# Design review: a minibinder against the regulator pdtaR

The target is a probable transcriptional regulatory protein, pdtaR, from Clostridia; the sequence may be one domain of it.

Target sequence: MDNVLLVSKSEKSTDSLSGLLREISSPTIDIVRSGSEARRILLEKEYDFVFINTPLTDEFGDGLSIYVSENTHASVVLLVKAEIEEQAEAKTEDYGVFVLSKPLSKHLMFKSIKLLEATKRRLEGVRKENIKLQKKIEDIRTINRAKYVLMEYLSMSEPQSHRYLERQAMDQRITKVEVAKRILSTYEN

Starting design, a 63-residue minibinder: SESLTMADIAKLFRGLQAAVRRLDRRLRREGIPDDEREAAVARAFEDGMEVLLDVVEEWRREN

This is the structural model for those sequences.
Amino acid sequence: MDNVLLVSKSEKSTDSLSGLLREISSPTIDIVRSGSEARRILLEKEYDFVFINTPLTDEFGDGLSIYVSENTHASVVLLVKAEIEEQAEAKTEDYGVFVLSKPLSKHLMFKSIKLLEATKRRLEGVRKENIKLQKKIEDIRTINRAKYVLMEYLSMSEPQSHRYLERQAMDQRITKVEVAKRILSTYEN
Amino acid sequence: SESLTMADIAKLFRGLQAAVRRLDRRLRREGIPDDEREAAVARAFEDGMEVLLDVVEEWRREN
Repeated sequence: MDNVLLVSKSEKSTDSLSGLLREISSPTIDIVRSGSEARRILLEKEYDFVFINTPLTDEFGDGLSIYVSENTHASVVLLVKAEIEEQAEAKTEDYGVFVLSKPLSKHLMFKSIKLLEATKRRLEGVRKENIKLQKKIEDIRTINRAKYVLMEYLSMSEPQSHRYLERQAMDQRITKVEVAKRILSTYEN
Repeated sequence: SESLTMADIAKLFRGLQAAVRRLDRRLRREGIPDDEREAAVARAFEDGMEVLLDVVEEWRREN
């Protein structure tokens, strides 16, 4: 847990929550007091965790928790009065928002953060692999387009175009993809 | 320090279920193939359960 957004209107509860979070890890904590401010900063910065201490100045905070869940990769913790915990869970259960009741247990907060961190690692791993795969597919497409250009405009056979790309990459000490891009920029304008 | 209760353990389990549902929902939206998605969801559940089982063991030592 490295970057935290704390959405909280009360200075006293904000200080208490910040202190608790610093006991668990050494996060960078950004503080905003309203849902509007939170939505604005979330467009500009990524967070590992978003803690929402209800009620906020301009909305309760459950809507913001759903927004964060759907539009960011941050783990979302919604802090509510005990009397409404069950209602808040029902409203947010399909969105993976973690609801905790106030007053907060330090031990429960610590275990909740550890739990959320454990589950988050799988999402990040799958995303990184998918990004790598997408880039690999695009690189293959770029190389094939360059081969087609060499075959069409320079009358190379496919094996000749393949060997040409490999030789240019080796001679220039760059990737085949970069050679392909240079060829495409020359012939595709 | 405060001791965890059985209600706290149930809360953590519900939180794990919610987190896994979010992961499943997100991976469906991103178009991850079903077999990869189901495997990732299962592993996320297992990782969360490891944390929860540590909590249960701690509770048993105190009770």

The binder is two helices joined by a short loop. Helix 1 does most of the touching. Its L12 and L16 pack on a long target helix around L108 and L115, K11 and R14 form salt bridges with the target's E85 and E89, and R22 reaches the loop at T72 and A74. Helix 2 lies along the same long target helix, where D47 pairs with R122 and E58 with K111.

Structures and outcomes here are all computed by a prediction model, and none is measured. Each round tries substitutions on the best design so far.

## Round 1: L12I + R25K

Both substitutions fall on helix 1. The pair scores below the starting design, which stays the best design so far. L12 packs on the target's L108, K111, S112 and L115, while I12 keeps only L108 and L115. R25 forms a salt bridge with E70 and packs on Y95; K25 instead hydrogen-bonds to the backbone of D94. The lost hydrophobic cover and charge pairing may both matter, and the round cannot separate them.

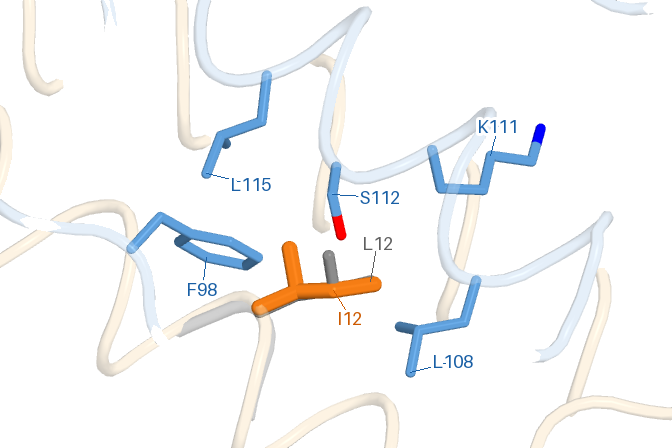
L12I in orange over the old side chain in gray, with the target's L108, K111, S112 and L115 in blue. Throughout, dashed lines are the polar contacts of just the one model drawn; a bond that most other predictions lack is treated as absent in the text.

## Round 2: R26P + G48A

One substitution is on helix 1, the other on helix 2. Together they score far below the starting design, which is kept. R26 hydrogen-bonds to the backbone of T72 and to H73, and P26 only grazes L123. Residue 48 sits lightly near L115, A118 and T119 before and after. Proline cannot make the arginine's hydrogen bonds and fits poorly inside a helix, a plausible but unisolated cause.

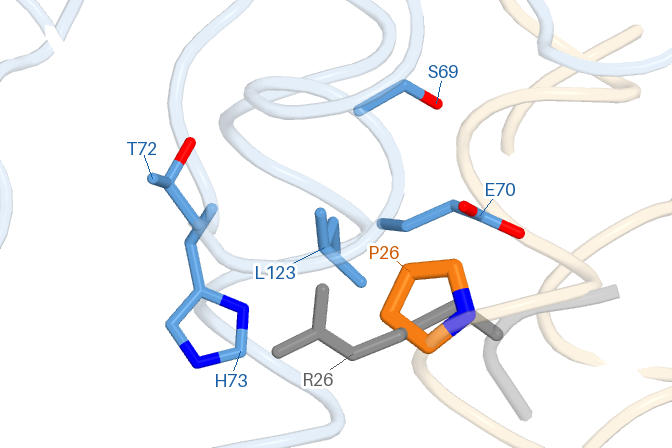
R26P beside the target's S69, E70, T72, H73 and L123.

## Round 3: A19Y + R22K

Both positions are on helix 1. The combination is computed to be unfavorable, so the starting design still leads. Y19 adds L116 and K120 to the T119 contact of A19. R22 hydrogen-bonds to S69 and to the backbones of S69, T72 and A74; K22 keeps its packing on S69, Y95 and G96 but only the hydrogen bond to the S69 side chain. Lysine has fewer hydrogen-bonding groups than arginine, which may outweigh the tyrosine's extra contact.

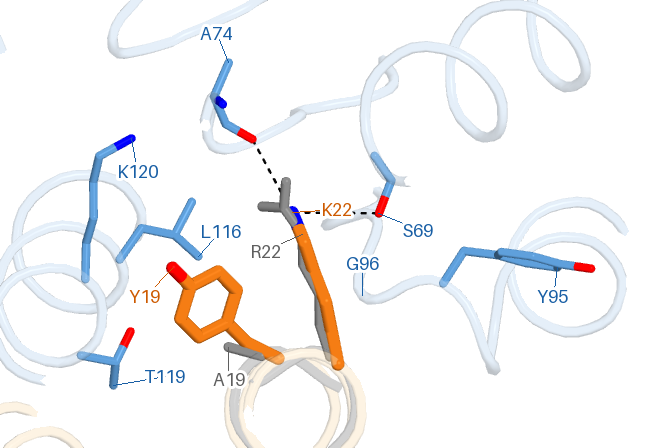
R22K and A19Y near the target's S69, A74, Y95, G96, L116, T119 and K120.

## Round 4: L16M + L23F

Two leucines on helix 1 are replaced. The pair scores above the starting design and becomes the best design so far. M16 packs on L115 just as L16 does. L23 touches only L123, whereas F23 also covers T119 and K120. R25 loses its salt bridge with E70 and its packing on Y95, so the gain comes despite a cost. The larger aromatic ring probably helps by covering more surface, though L16M comes with it.

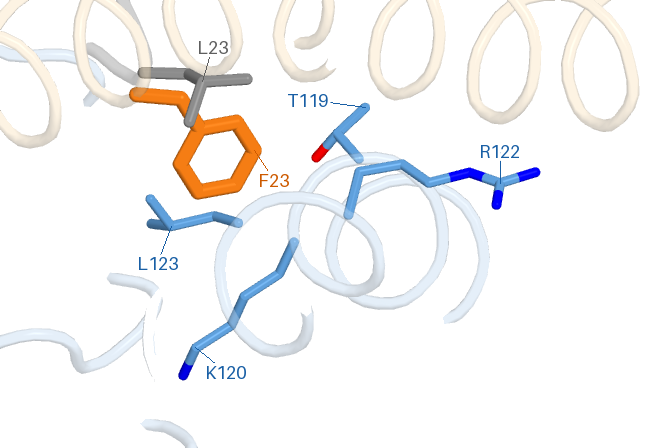
L23F against the target's T119, K120, R122 and L123.

## Round 5: I32S + V55I

I32 is in the loop between the helices, and V55 is on helix 2. This pair scores below the best design so far, which is unchanged. I32 packs on V126 and N130; S32 hydrogen-bonds to N130 but leaves V126. I55 still packs on K111, as V55 does, while nearby E58 loses its hydrogen bond to H107. Small, polar serine is likely a poor substitute for isoleucine beside V126.

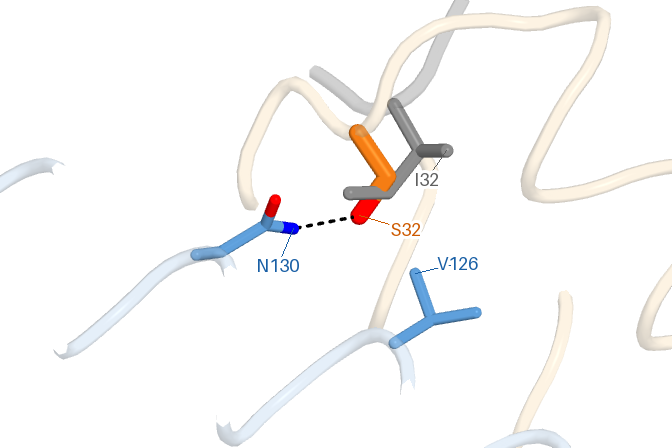
I32S beside the target's V126 and N130.

## Round 6: A44L + G48S

Both substitutions enlarge small residues on helix 2. They score far below the best design so far, which is retained. L44 packs on T119 and R122, exactly as A44 does, and S48 touches L115 only lightly. Elsewhere, L12 loses L115 and L27 loses L123. Added bulk may disturb how the helices sit, but the contacts alone do not account for so large a drop.

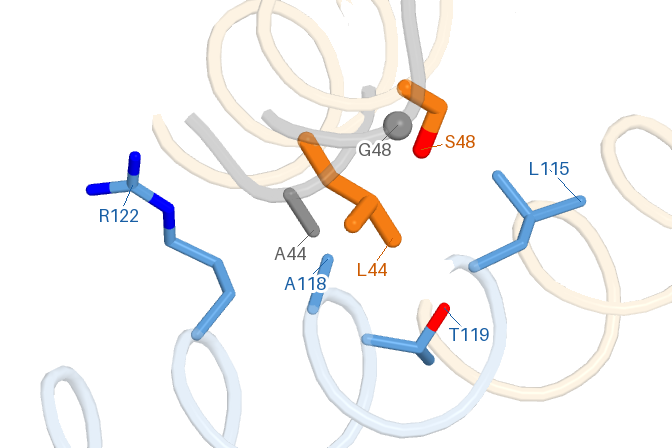
A44L and G48S facing the target's L115, A118, T119 and R122.

## Round 7: A19Y + E58I

A19Y returns on helix 1, now with a substitution near the end of helix 2. The result is computed to be strongly unfavorable, and the best design so far holds. Y19 packs on S75, L116, T119 and K120 and hydrogen-bonds to S75, where A19 makes only light contact. E58 has a hydrogen bond to H107 and a salt bridge with K111; I58 just brushes K111. Isoleucine carries no charge to pair with lysine, a likely part of the loss.

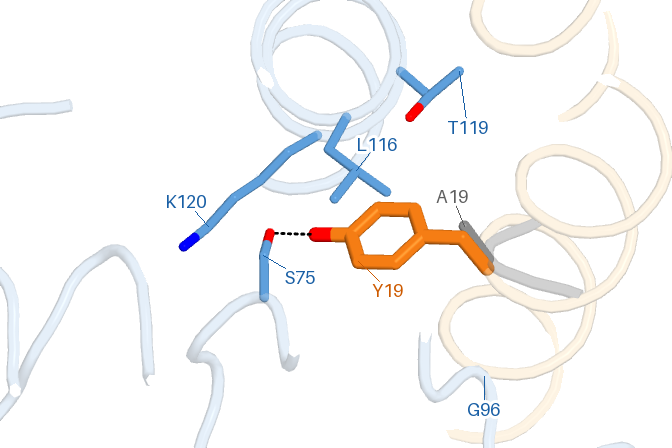
A19Y among the target's S75, G96, L116, T119 and K120.

## Round 8: R22T + G48F

One change shortens a helix 1 side chain, and the other puts an aromatic ring on helix 2. The pair scores far below the best design so far, which remains in place. T22 hydrogen-bonds to the backbones of Y95 and G96 but gives up every R22 contact with S69, T72 and A74. F48 packs on L115, A118 and T119, while L12 loses L115. Threonine is probably too short to replace the arginine, though F48 may also contribute.

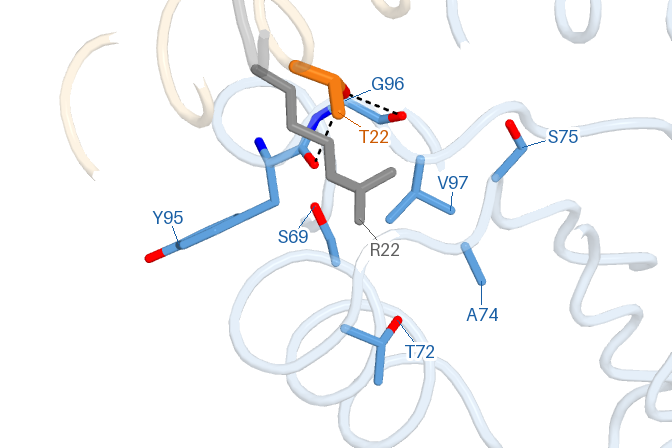
R22T near the target's S69, T72, A74, S75, Y95, G96 and V97.

## Round 9: L4M + A44K

L4 lies in the segment before helix 1, and A44 is on helix 2. This combination scores far below the best design so far, which carries forward. L4 packs on H107 and L108, and A44 on T119 and R122. For the variant, the model does not settle on a reliable placement, so there are no new contacts to compare. A lysine close to R122 could be repelled by like charge, but the cause stays open.

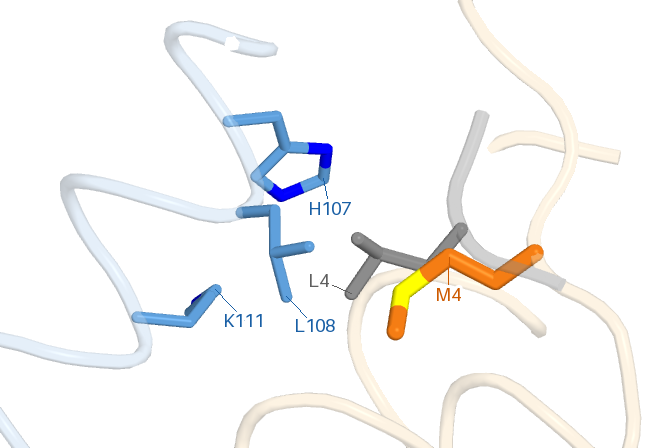
L4M, laid onto the earlier design's pose, near the target's H107, L108 and K111.

## Round 10: A19T + R43I

Helix 1 and helix 2 each receive one substitution. The variant scores level with the best design so far, so nothing is carried forward. T19 packs on L116 and T119, a little more firmly than A19. I43 still packs on R122 and removes the like charge that R43 places there, yet D47 loses its salt bridge with R122. The relief and the loss may roughly cancel.

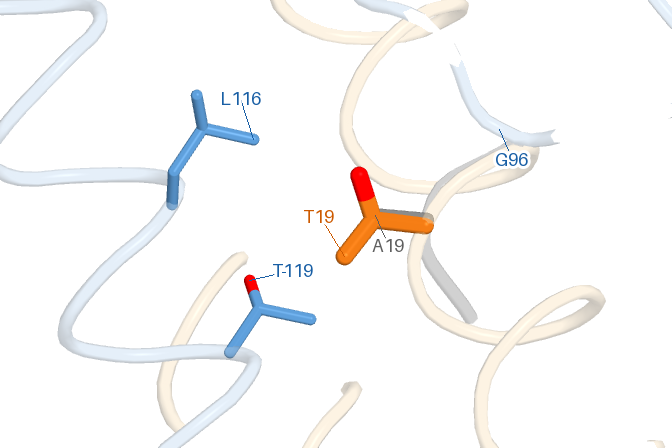
A19T beside the target's G96, L116 and T119.

## Round 11: R22G + D47M

Each substitution removes a charged side chain, one per helix. The pair scores below the best design so far, which stays. G22 only skims D94, Y95 and G96, losing all the R22 hydrogen bonds. M47 keeps D47's packing on A118 and R122 but not its salt bridges with R121 and R122. R21 gains a salt bridge with D94, which evidently does not compensate. Lost polar and charged pairing is the likely reason, with the two shares unknown.

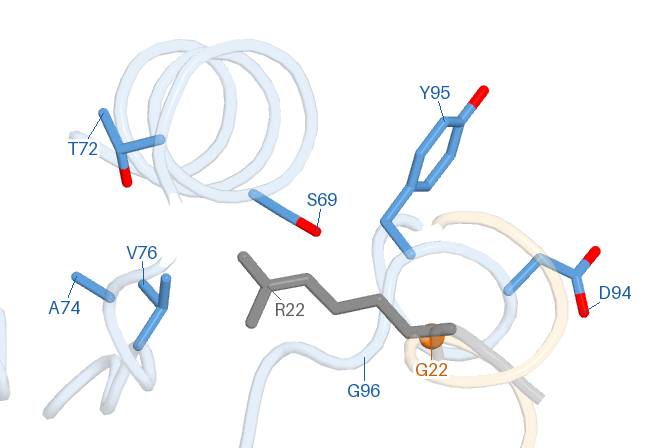
R22G near the target's S69, T72, A74, V76, D94, Y95 and G96.

## Round 12: E2L + R29E

E2 is near the start of the chain, and R29 is near the end of helix 1. The outcome is about even with the best design so far, which is kept. E2 lightly touches S105 and H107, and R29 lightly touches E70; neither replacement holds a steady contact. R26 also loses its hydrogen bond to the T72 backbone. Both sites probably have little to lose in this design.

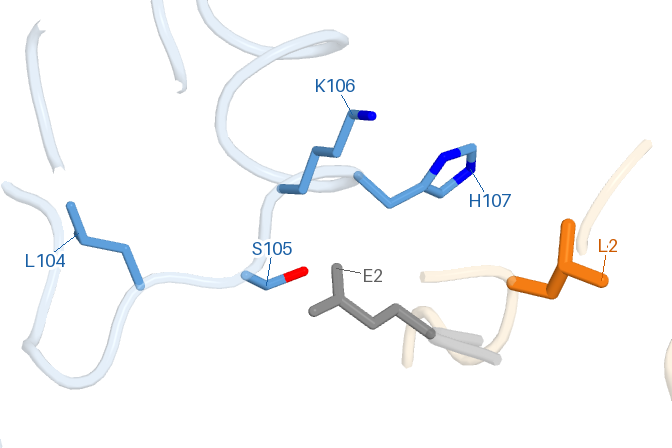
E2L near the target's L104, S105, K106 and H107.

## Round 13: F23L + I32L

F23L undoes an earlier substitution, and I32L alters the loop. The pair is computed to be unfavorable, leaving the best design so far as it is. L23 keeps L123 but drops T119 and K120. L32 keeps V126 but drops N130. Leucine's smaller side chain covers less than phenylalanine's, in line with round 4, although I32L may share the blame.

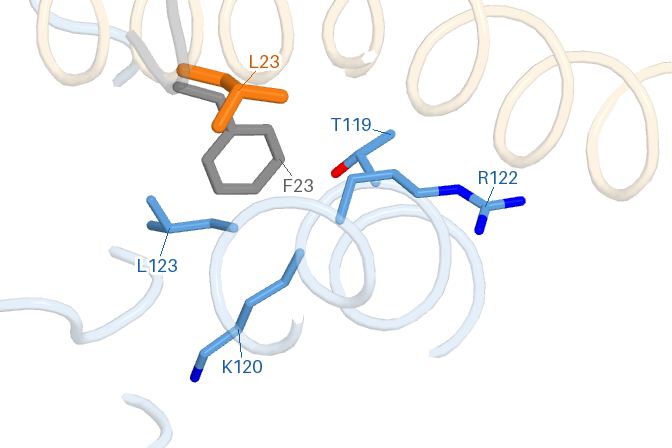
F23L against the target's T119, K120, R122 and L123.

## Round 14: V55I + W59D

Both substitutions are on the last part of helix 2. They score above the best design so far and replace it. V55 packs on K111, and I55 adds K114 and L115. W59 has no steady contact, whereas D59 hydrogen-bonds to H107 and packs on K111. The pose shifts, and K11 gains packing on F98 and L100. An acidic residue suits this lysine-rich stretch, but the gain cannot be divided between the two.

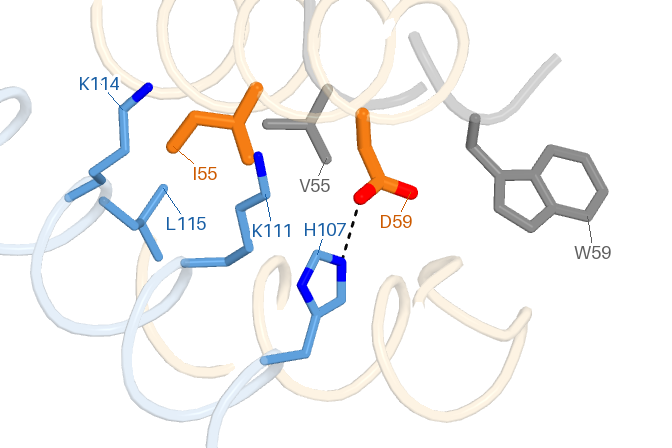
V55I and W59D, with the old binder laid onto the new pose, near the target's H107, K111, K114 and L115.

## Round 15: L4F + I55V

The first segment gains an aromatic ring, and residue 55 returns to valine. The variant scores below the best design so far, which stands. F4 packs on H107 and K111, the same residues as L4. V55 keeps K111 and L115 but loses K114, and L12 loses K111. Valine's smaller side chain may explain part of the drop.

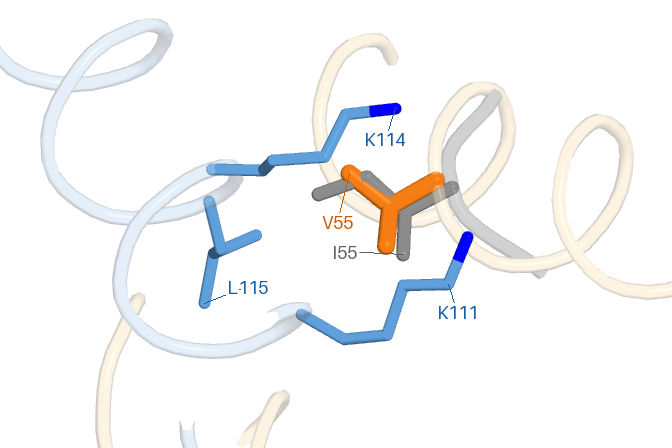
I55V beside the target's K111, K114 and L115.

## Round 16: L4F + R29K

L4F appears again, this time with a lysine near the end of helix 1. The pair scores below the best design so far, which is not replaced. F4 again touches the same residues as L4. K29 forms a salt bridge with E70, where R29 makes only light contact, and R26 gains a hydrogen bond to H73. L27 loses R127, but these contacts do not explain the lower score.

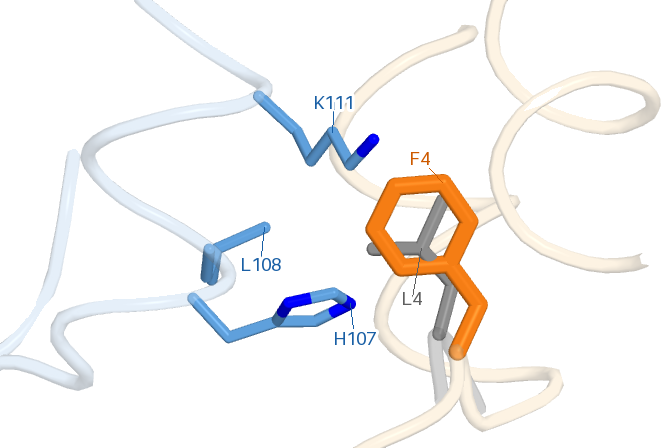
L4F near the target's H107, L108 and K111.

## The overall best design

The best design overall is the one from round 14, carrying L16M, L23F, V55I and W59D. It scores far above the starting design, and its interface is predicted with confidence.

Final sequence: SESLTMADIAKLFRGMQAAVRRFDRRLRREGIPDDEREAAVARAFEDGMEVLLDIVEEDRREN

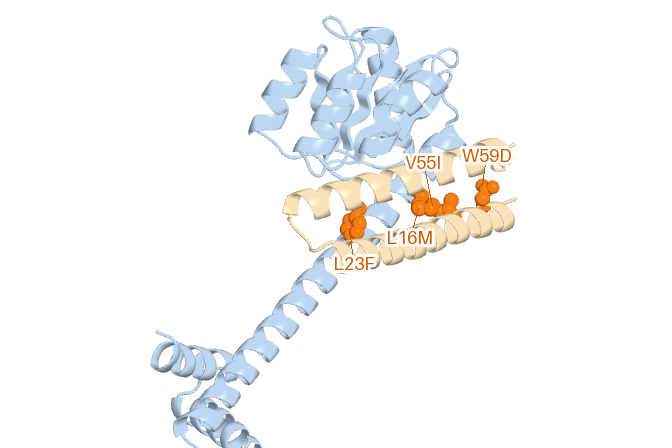
The whole final complex, target pale blue and binder pale orange, with the side chains that differ from the start as orange spheres.

## What this target wants from a binder

The predictions favor a hydrophobic strip on helix 1 against the long target helix: leucine at 12, methionine at 16 and phenylalanine at 23, facing L108, L115 and L123. Isoleucine serves best at 32 among the residues tried, and leucine at 4.

Arginine at 22 looks important for the S69 to A74 stretch. Lysine, threonine and glycine there all belong to losing pairs, though never alone. K11 and R14 match the acidic E85 and E89, but neither is tested.

Helix 2 meets a basic surface, so acids at 47, 58 and 59 suit R122, K111 and their neighbors. Isoleucine at 55 adds cover in the final design, although it also appears in one losing pair.

The predictions advise against proline at 26, and against replacing A44 or G48: every pair that does so scores far lower, whatever its partner. At 19, tyrosine brings more contacts but only losing pairs, while threonine is part of an even result. More contact is not, by itself, a better predicted interface.